Side-chain swaps in a nanobody against an NYN domain protein

The target was an NYN domain-containing protein from Modestobacter marinus.

Target sequence: PCQDPSGTPLTKNWEVLVDRAGLFVDAGYLLSEGAKLILGTGKRSEIEVKVGALANSLMELVQEESDLPLLRTYWYDGCWSNRLTTEHENVREVPLVKLRLGKMTPSGQKGVDSLIFRDLTTLARERAIATAYLVAGDEDLREAVTMAQDLGVQVTLVTVIPADRLNTSEALVNEADLVVDLEASWLAPHFKLREDAKPAD

Starting nanobody, numbered sequentially along the chain: DVQLVESGGGVVQPGGSLRLSCVASGYPLKYMSMGWYRQAPGKEREKVAHIRNKNNAKYADSAKGRFTISRDESKNTVYLQMNSLRPEDTAAYYCRAFVYAEGTTYWGQGTLVTVSS

Structure prediction before any mutation:
Amino acid sequence: PCQDPSGTPLTKNWEVLVDRAGLFVDAGYLLSEGAKLILGTGKRSEIEVKVGALANSLMELVQEESDLPLLRTYWYDGCWSNRLTTEHENVREVPLVKLRLGKMTPSGQKGVDSLIFRDLTTLARERAIATAYLVAGDEDLREAVTMAQDLGVQVTLVTVIPADRLNTSEALVNEADLVVDLEASWLAPHFKLREDAKPAD
Amino acid sequence: DVQLVESGGGVVQPGGSLRLSCVASGYPLKYMSMGWYRQAPGKEREKVAHIRNKNNAKYADSAKGRFTISRDESKNTVYLQMNSLRPEDTAAYYCRAFVYAEGTTYWGQGTLVTVSS
């Protein structure tokens, strides 16, 4: 001790800290608005989407845009019962995807915005992510965006933009640091009408 | 099924140029994100550039200012123009396609680029 005057560590084994991106997906927004744009109907009962492929495609887009590896993808959706749908089971099996379920009521889903707020702000507060990608259009999320930004996280809003632009809050768009619009060519391969929804001939 | 066939590799002196081509078949480029990767002997494969559409191209730091990725939808082909080549650019270059509808990646077999005096 007296021949080593160090009272402070001079060198530690240096961990390589890699910035990570977080992806936060409001599935209700994405699936309804995507189907509306591509197929002319936002009714999820009328469409078929391979949610695993869609989730992987979003994760690819985020990594392309951010040049960062993902920490995790959160997939938020409503649930009418205590049992998972086949769609929910399929998406949560995708590596790096975490399913979050809010409750469905006759007036719409509840709690999805609160779940997004909680997850985004928790990750921002813990400095677990350097950047966040939010697939959503609800103005109620503006405060979550602001709080993440105040905690040092860049927020990119990923949008489905129909011609009338009524599906995404202008306030939310203006608050985000960046906006990425999902193009029709990107969206189209994911959305198909269900066979049992087609007119009989 | 998507197939990717690269061409245009070869031996070139430092400071030279090469243009790599990747012809995709079986699926239109507009439904895919395309990229170029490379792998030098004993190293991990690394991204060189990618392009989602003609207005969305990105480059690794080692490629910026020297390499240009582009796509030609009518020929279903993606290009990598490589200028001011250096010995450290020596590698096998691979075309990569990400197919949106599948959420999956396809790779070409590669084309060799050697930069030496």
């Amino acid at each position: 001790p007296c021949q080593d005057p160090s009272g402070t560590p001079l060198t530690k084994n240096w961990e390589v800290l890699v910035d990570r991106a977080g992806l936060f997906v409001d599935a209700g927004y994405l699936l309804s608005e995507g189907a509306k744009l591509i197929l002319g109907t936002g009714k999820r009962s009328e469409i078929e989407v391979k949610v695993g492929a869609l989730a992987n495609s979003l994760m690819e887009l985020v990594q392309e845009e951010s040049d960062l590896p993902l920490l995790r993808t959160y997939w938020y959706d409503g649930c009418w019962s205590n049992r998972l749908t086949t769609e929910h089971e399929n998406v949560r099996e995708v590596p790096l995807v975490k399913l979050r379920l809010g409750k469905m009521t006759p007036s719409g889903q509840k709690g999805v915005d609160s779940l997004i707020f909680r997850d985004l702000t928790t990750l921002a507060r813990e400095r677990a992510i350097a950047t966040a990608y939010l697939v959503a259009g609800d103005e109620d999320l503006r405060e979550a965006v602001t709080m993440a930004q105040d905690l040092g996280v860049q927020v990119t809003l990923v949008t489905v933009i129909p011609a009338d632009r009524l599906n995404t809050s202008e306030a939310l768009v203006n608050e985000a640091d960046l906006v990425v619009d999902l193009e029709a060519s990107w969206l189209a391969p994911h959305f198909k009408l269900r066979e049992d929804a087609k007119p009989a001939d | 099924d998507v197939q990717l066939v690269e061409s245009g590799g070869g031996v070139v002196q430092p400071g030279g140029s090469l243009r790599l081509s990747c012809v995709a078949s079986g699926y239109p480029l507009k439904y895919m994100s395309m990229g170029w990767y490379r792998q030098a002997p004993g190293k991990e494969r690394e991204k060189v550039a990618h392009i989602r559409n003609k207005n969305n191209a990105k480059y690794a730091d080692s490629a910026k200012g020297r390499f240009t990725i582009s796509r030609d939808e009518s020929k279903n082909t993606v290009y990598l123009q490589m200028n001011s080549l250096r010995p450290e650019d020596t590698a096998a270059y691979y075309c990569r396609a990400f197919v949106y509808a599948e959420g999956t990646t396809y790779w070409g077999q590669g084309t060799l680029v050697t930069v030496s005096s």

All structures and effects on binding here were computed, so they are informed guesses and not measurements.

The first variant was R52K/F98K/G103L. In the starting binder, R52 of CDR2 lay against target L61 and formed salt bridges with E64 and E65. In CDR3, F98 rested on target N56, S57 and E60, while G103 grazed A53, N56 and S57. With these swaps, predicted binding declined sharply. No reliable placement on the target emerged. Lysine offers neither arginine's broad hydrogen-bonding head nor phenylalanine's flat face, and either loss may have mattered.

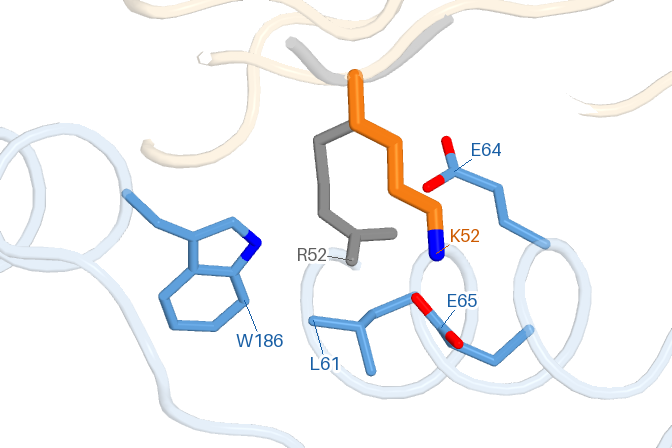
R52K overlaid on the starting pose near target L61, E64 and E65, with the old side chain gray, the new one orange and target residues blue. Only one of the repeated predictions is pictured each time, with dashes for its possible hydrogen bonds; the discussion ignores those that don't recur across predictions.

N53K/Y100M altered binder N53 in CDR2, which brushed target E183, and Y100 in CDR3, which leaned on target W186 and hydrogen-bonded through its backbone to S57. Binding was predicted to be much weaker than at the start, and the pose was uncertain. Methionine retains the backbone groups, so the missing ring was a plausible cause, though N53K could have contributed.

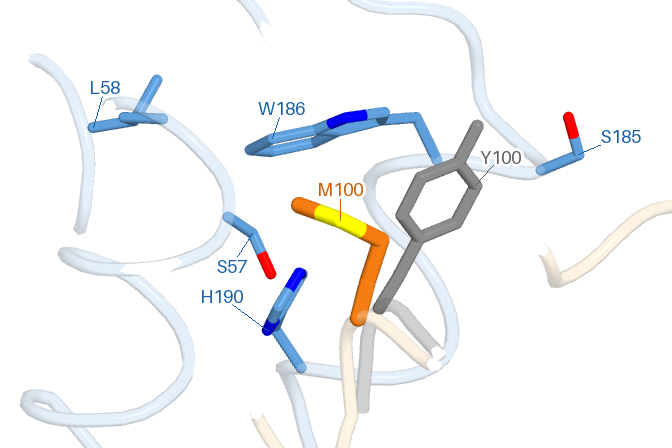
Y100M overlaid on the starting pose near target S57, W186 and H190.

Y27F/K54E changed a CDR1 and a CDR2 residue, neither in steady contact with the target. The predicted outcome was an improvement, and this variant became the current lead. Both new residues also stayed clear of the target, but the backbone of binder Y100 gained a hydrogen bond to target H190. The loops may have settled differently, though the contacts did not reveal which swap was responsible.

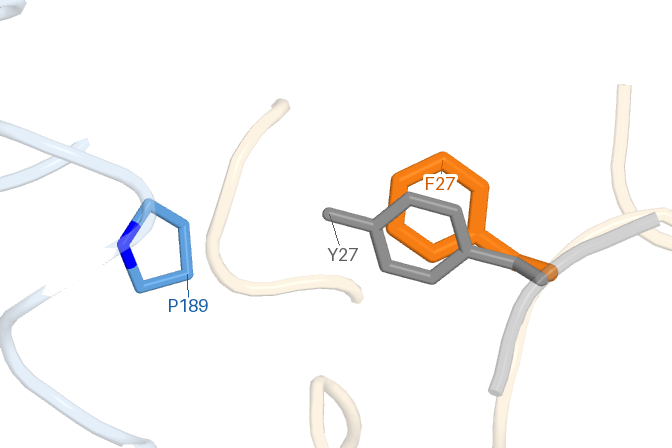
Y27F with target P189.

S33R/G103K enlarged two small binder residues: S33 of CDR1, which hydrogen-bonded to target E64, and G103, which skimmed target A53 and N56. Modelled with the target, this variant seemed a far weaker binder than the current lead. Its position was unresolved. Positive charges might appear suited to this acidic surface, but there may have been no room for such long side chains.

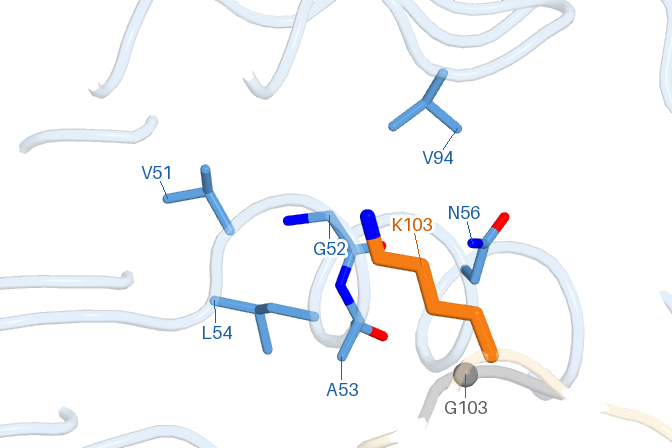
G103K overlaid on the lead's pose near target G52, A53 and N56.

K30S/S33R again replaced the serine bonded to target E64, along with K30 of CDR1, which lightly met target S185. Compared with the current lead, it showed a large loss of predicted affinity and no dependable pose. The recurrence of S33R suggested crowding near E64, although that swap was never tested alone.

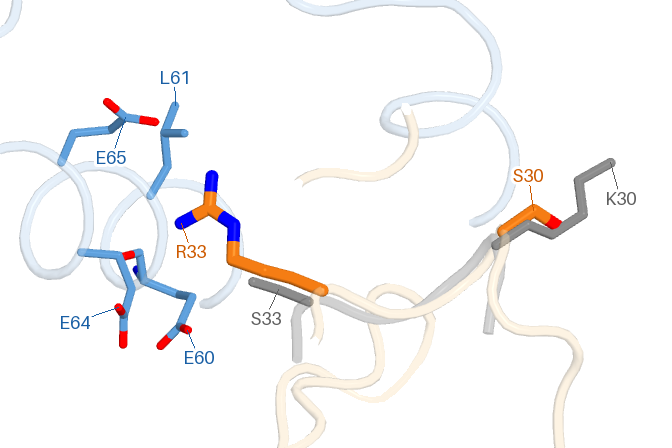
S33R and K30S with target E60, L61, E64 and E65.

K30R/R52H/N56S changed binder K30 beside target S185, the salt-bridging R52, and binder N56 of CDR2, at the edge of target E65. The combination was predicted to reduce affinity greatly. R30 still grazed S185, S56 had no steady contact, and H52 only brushed target L61 and E65. Binder S33 lost its bond to target E64. New contacts, from binder K47 to target E64 and binder A101 to target P189, apparently did not compensate. Histidine, shorter than arginine and mostly neutral, was probably a poor partner for the glutamates.

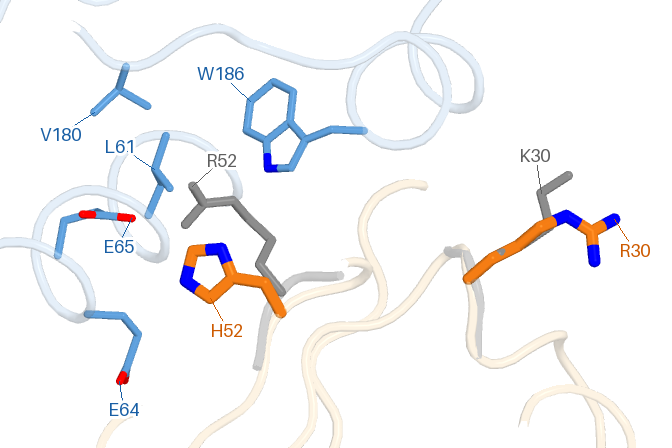
R52H and K30R with target L61, E64 and E65.

Y31V/R52N/F98G shortened Y31 of CDR1, which lay on target P189, together with binder R52 and F98, which met the target helix running from N56 to E65. Once these swaps entered the current lead, computed binding fell steeply. No trustworthy complex was found. Removing two rings and a charge probably left too little to hold the target.

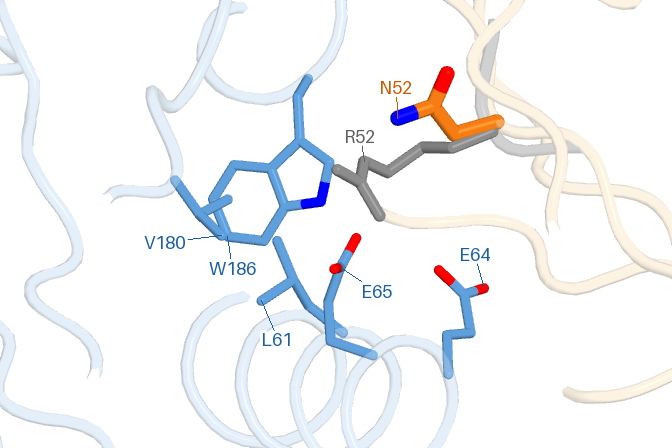
R52N overlaid on the lead's pose near target L61, E64 and E65.

K30P/Y31M altered the neighboring CDR1 residues that met target S185 and P189. Predicted binding was greatly weakened relative to the current lead. Yet P30 still grazed S185 and M31 still lay on P189, so the contacts did not explain the drop. Proline may have strained the loop, or methionine may have fitted less well than a flat ring.

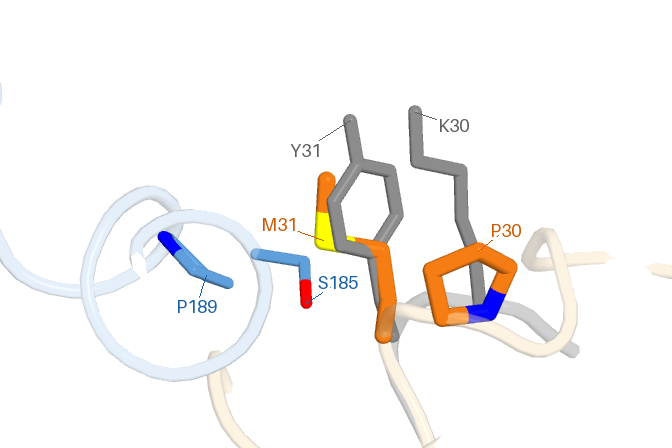
Y31M and K30P with target S185 and P189.

R52K/N53K/K58H changed three CDR2 residues. Besides the salt bridges of binder R52, the current lead had a hydrogen bond from N53 to target E183, while binder K58 bonded to the backbone of target E65 and paired with D67. The modelled outcome was a large loss, with no settled pose. Histidine probably lacked the reach and charge to pair with D67, and the new lysines may not have reproduced the bonding geometry of arginine and asparagine.

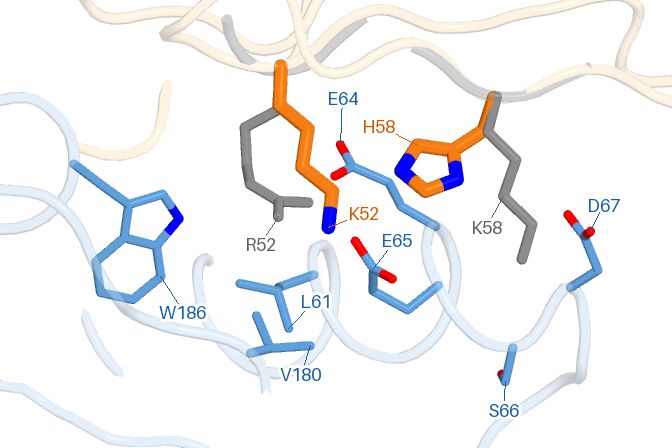
R52K and K58H overlaid on the lead's pose near target E64, E65 and D67.

K30R/R52P/Y100L changed binder K30 near target S185, R52 at the glutamates, and Y100, which now rested on target W186 and P189 with backbone bonds to S57 and H190. In the model, this variant appeared a much weaker binder and could not be placed with confidence. Proline cannot form salt bridges and might distort the strand, while leucine lacks an aromatic face.

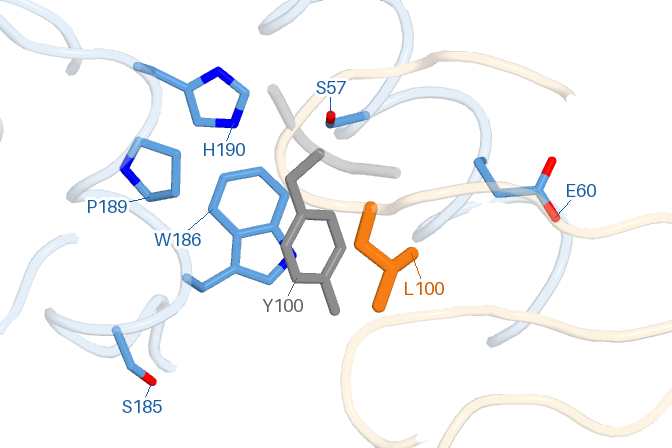
Y100L with target S57, W186, P189 and H190.

R52M/F98V put aliphatic side chains in place of the arginine over target L61, E64 and E65 and the ring over target N56, S57 and E60. Against the current lead, expected affinity dropped heavily, and the binding mode was unclear. Methionine might still cover L61 but offers the glutamates no charge, and valine would cover less of the helix.

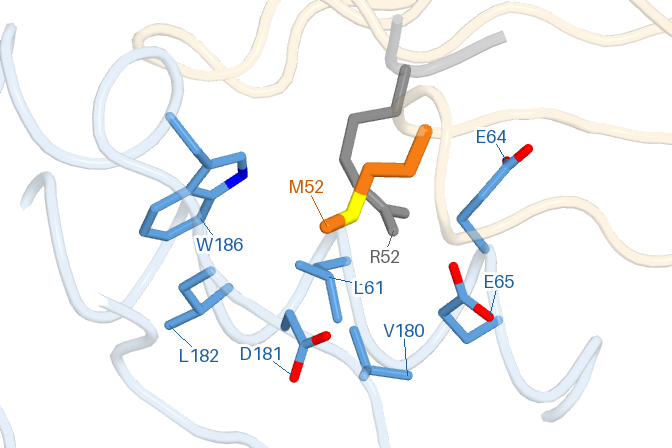
R52M with target L61, E64 and E65.

R52G/R96T/Y100W removed binder R52 and also R96, the CDR3 arginine paired with target E60, and enlarged the ring beside target W186. The set was computed to be strongly affinity-reducing. No credible pose remained. Losing both arginines could have been enough, so little could be learned about tryptophan at position 100.

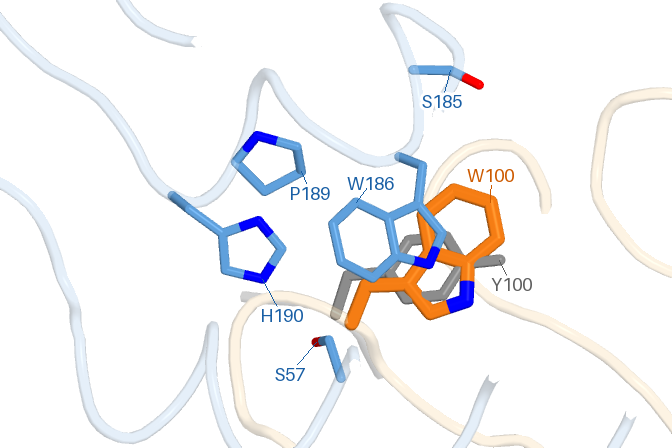
Y100W overlaid on the lead's pose near target W186, P189 and H190.

S33R/H50F/F98W enlarged binder S33 and the CDR2 residue H50, both against target E64, and F98 beside target E60. On their introduction, predicted binding declined severely, leaving the arrangement in doubt. The added bulk may have overfilled the space along the helix, and phenylalanine would offer E64 no polar group.

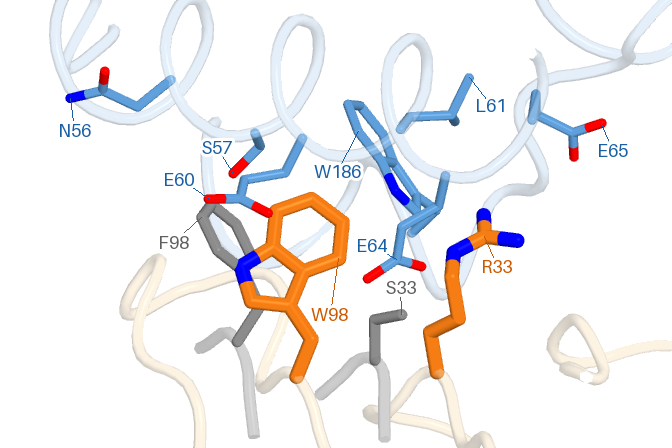
F98W and S33R with target N56, S57, E60 and E64.

Y100L/G103R replaced the binder's ring on target W186 and P189 and its glycine near target A53 and N56. The prediction was much weaker binding than for the current lead, without a clear pose. As with leucine and lysine earlier, a long side chain at position 103 may have prevented close approach, though the lost ring was an equally possible cause.

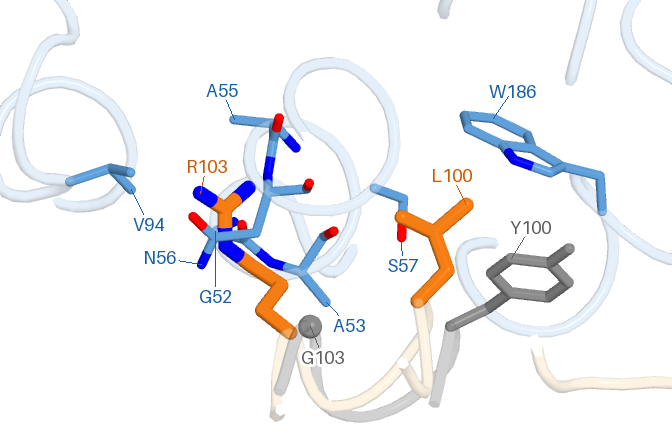
Y100L and G103R overlaid on the lead's pose near target A53, N56 and W186.

Y31F/H50M/R52W made the binder less polar at Y31 on target P189, H50 on target E64, and R52 across target L61, E64 and E65. The computed result was a heavy loss, and docking was unreliable. The glutamates would have faced neutral, largely oily groups, which seemed a likelier cause than the missing hydroxyl at position 31.

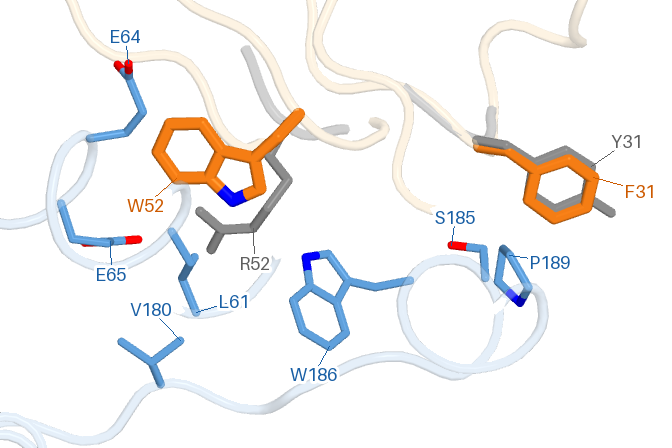
R52W and Y31F with target L61, E64, E65 and P189.

N53M/Y100L/G103I changed the binder's hydrogen-bond partner for target E183, its ring on target W186 and its glycine by target A53. The modelled variant looked far weaker than the current lead and had no well-defined position. A lost polar bond, a lost ring and crowding by isoleucine could each have contributed.

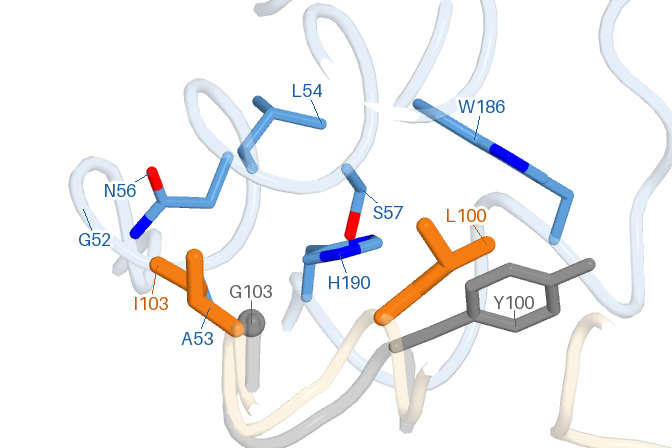
Y100L and G103I overlaid on the lead's pose near target A53, N56 and W186.

M34A/A101G trimmed M34 of CDR1, which had no steady target contact, and A101 of CDR3, which brushed target K50, A53 and P189. Compared with the current lead, it showed a gain in predicted affinity and took its place. A34 stayed out of contact, and G101 additionally grazed target H190. Target E64 exchanged partners, losing its hydrogen bond to binder S33 and its salt bridge to R52 while gaining salt bridges to framework K47 and to R96. The smaller side chains may have let the binder reseat, but their roles were not separated.

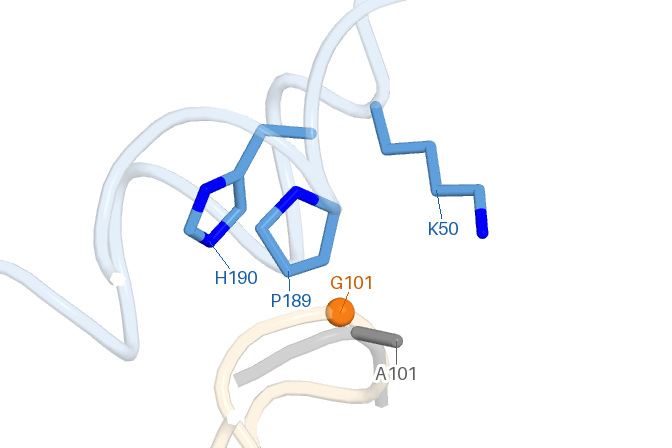
A101G with target K50, P189 and H190.

F27Y/V99A/E102F restored the binder's original tyrosine at position 27 and changed two CDR3 residues. F27 and V99 had no steady target contact, and E102 only skimmed target A53. The combination was predicted to enhance affinity and became the current lead. Y27 brushed target P189, A99 stayed clear, and F102 still only skimmed A53. The backbones of binder G101 and G103, however, gained hydrogen bonds to target K50 and N56, respectively. CDR3 may have settled closer, and shedding a negative charge may have helped near an acidic surface, but no single swap could be credited.

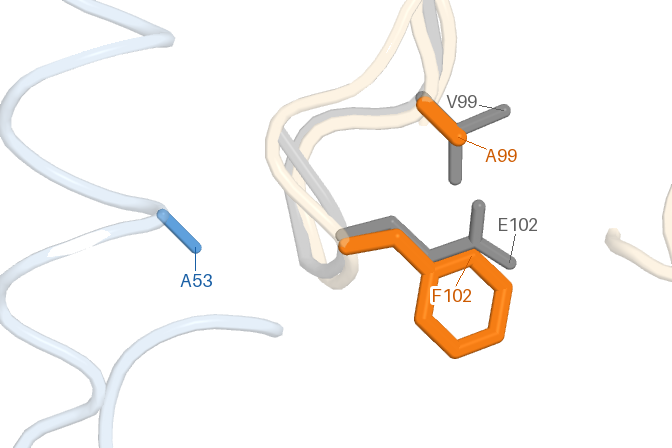
E102F and V99A with target A53.

This last variant was the best overall. It differed from the start by M34A/K54E/V99A/A101G/E102F, had a confidently modelled interface, and was predicted to bind far better.

Final sequence: DVQLVESGGGVVQPGGSLRLSCVASGYPLKYMSAGWYRQAPGKEREKVAHIRNENNAKYADSAKGRFTISRDESKNTVYLQMNSLRPEDTAAYYCRAFAYGFGTTYWGQGTLVTVSS

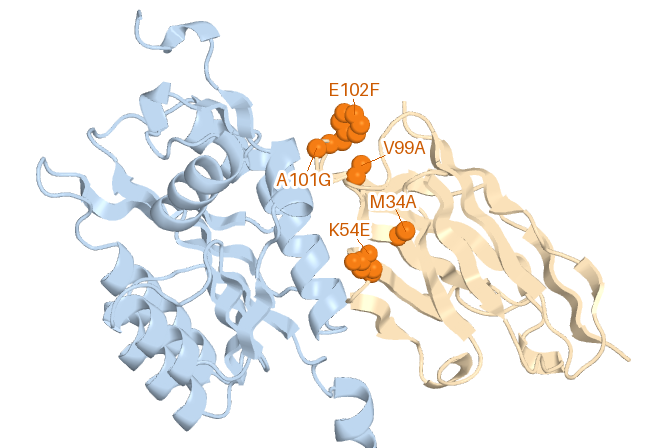
The final complex, with the target pale blue, the binder pale orange and side chains that differ from the start shown as orange spheres.

The predictions favored a binder that met the target's acidic residues with long, positive side chains: R96 for target E60 and E64, K47 for target E64 and D67, R52 for target E65 and E183, and K58 for target D67. Polar binder residues completed this patch, with H50 against target E64, N53 bonded to target E183 and N56 bonded to target E65. Aromatic rings were favored at binder Y31 on target S185 and P189, F98 along the target helix at N56, S57 and E60, and Y100 on target W186. The CDR3 backbone supplied hydrogen bonds to target K50, N56, S57 and H190, with glycines at binder positions 101 and 103.

The predictions disfavored variants that replaced R52 or those rings, changed K30, put arginine at position 33 or added bulk at position 103, although every such swap came in combination with others. The predicted gains came from keeping the main contact residues and adjusting nearby positions that touched the target little or not at all.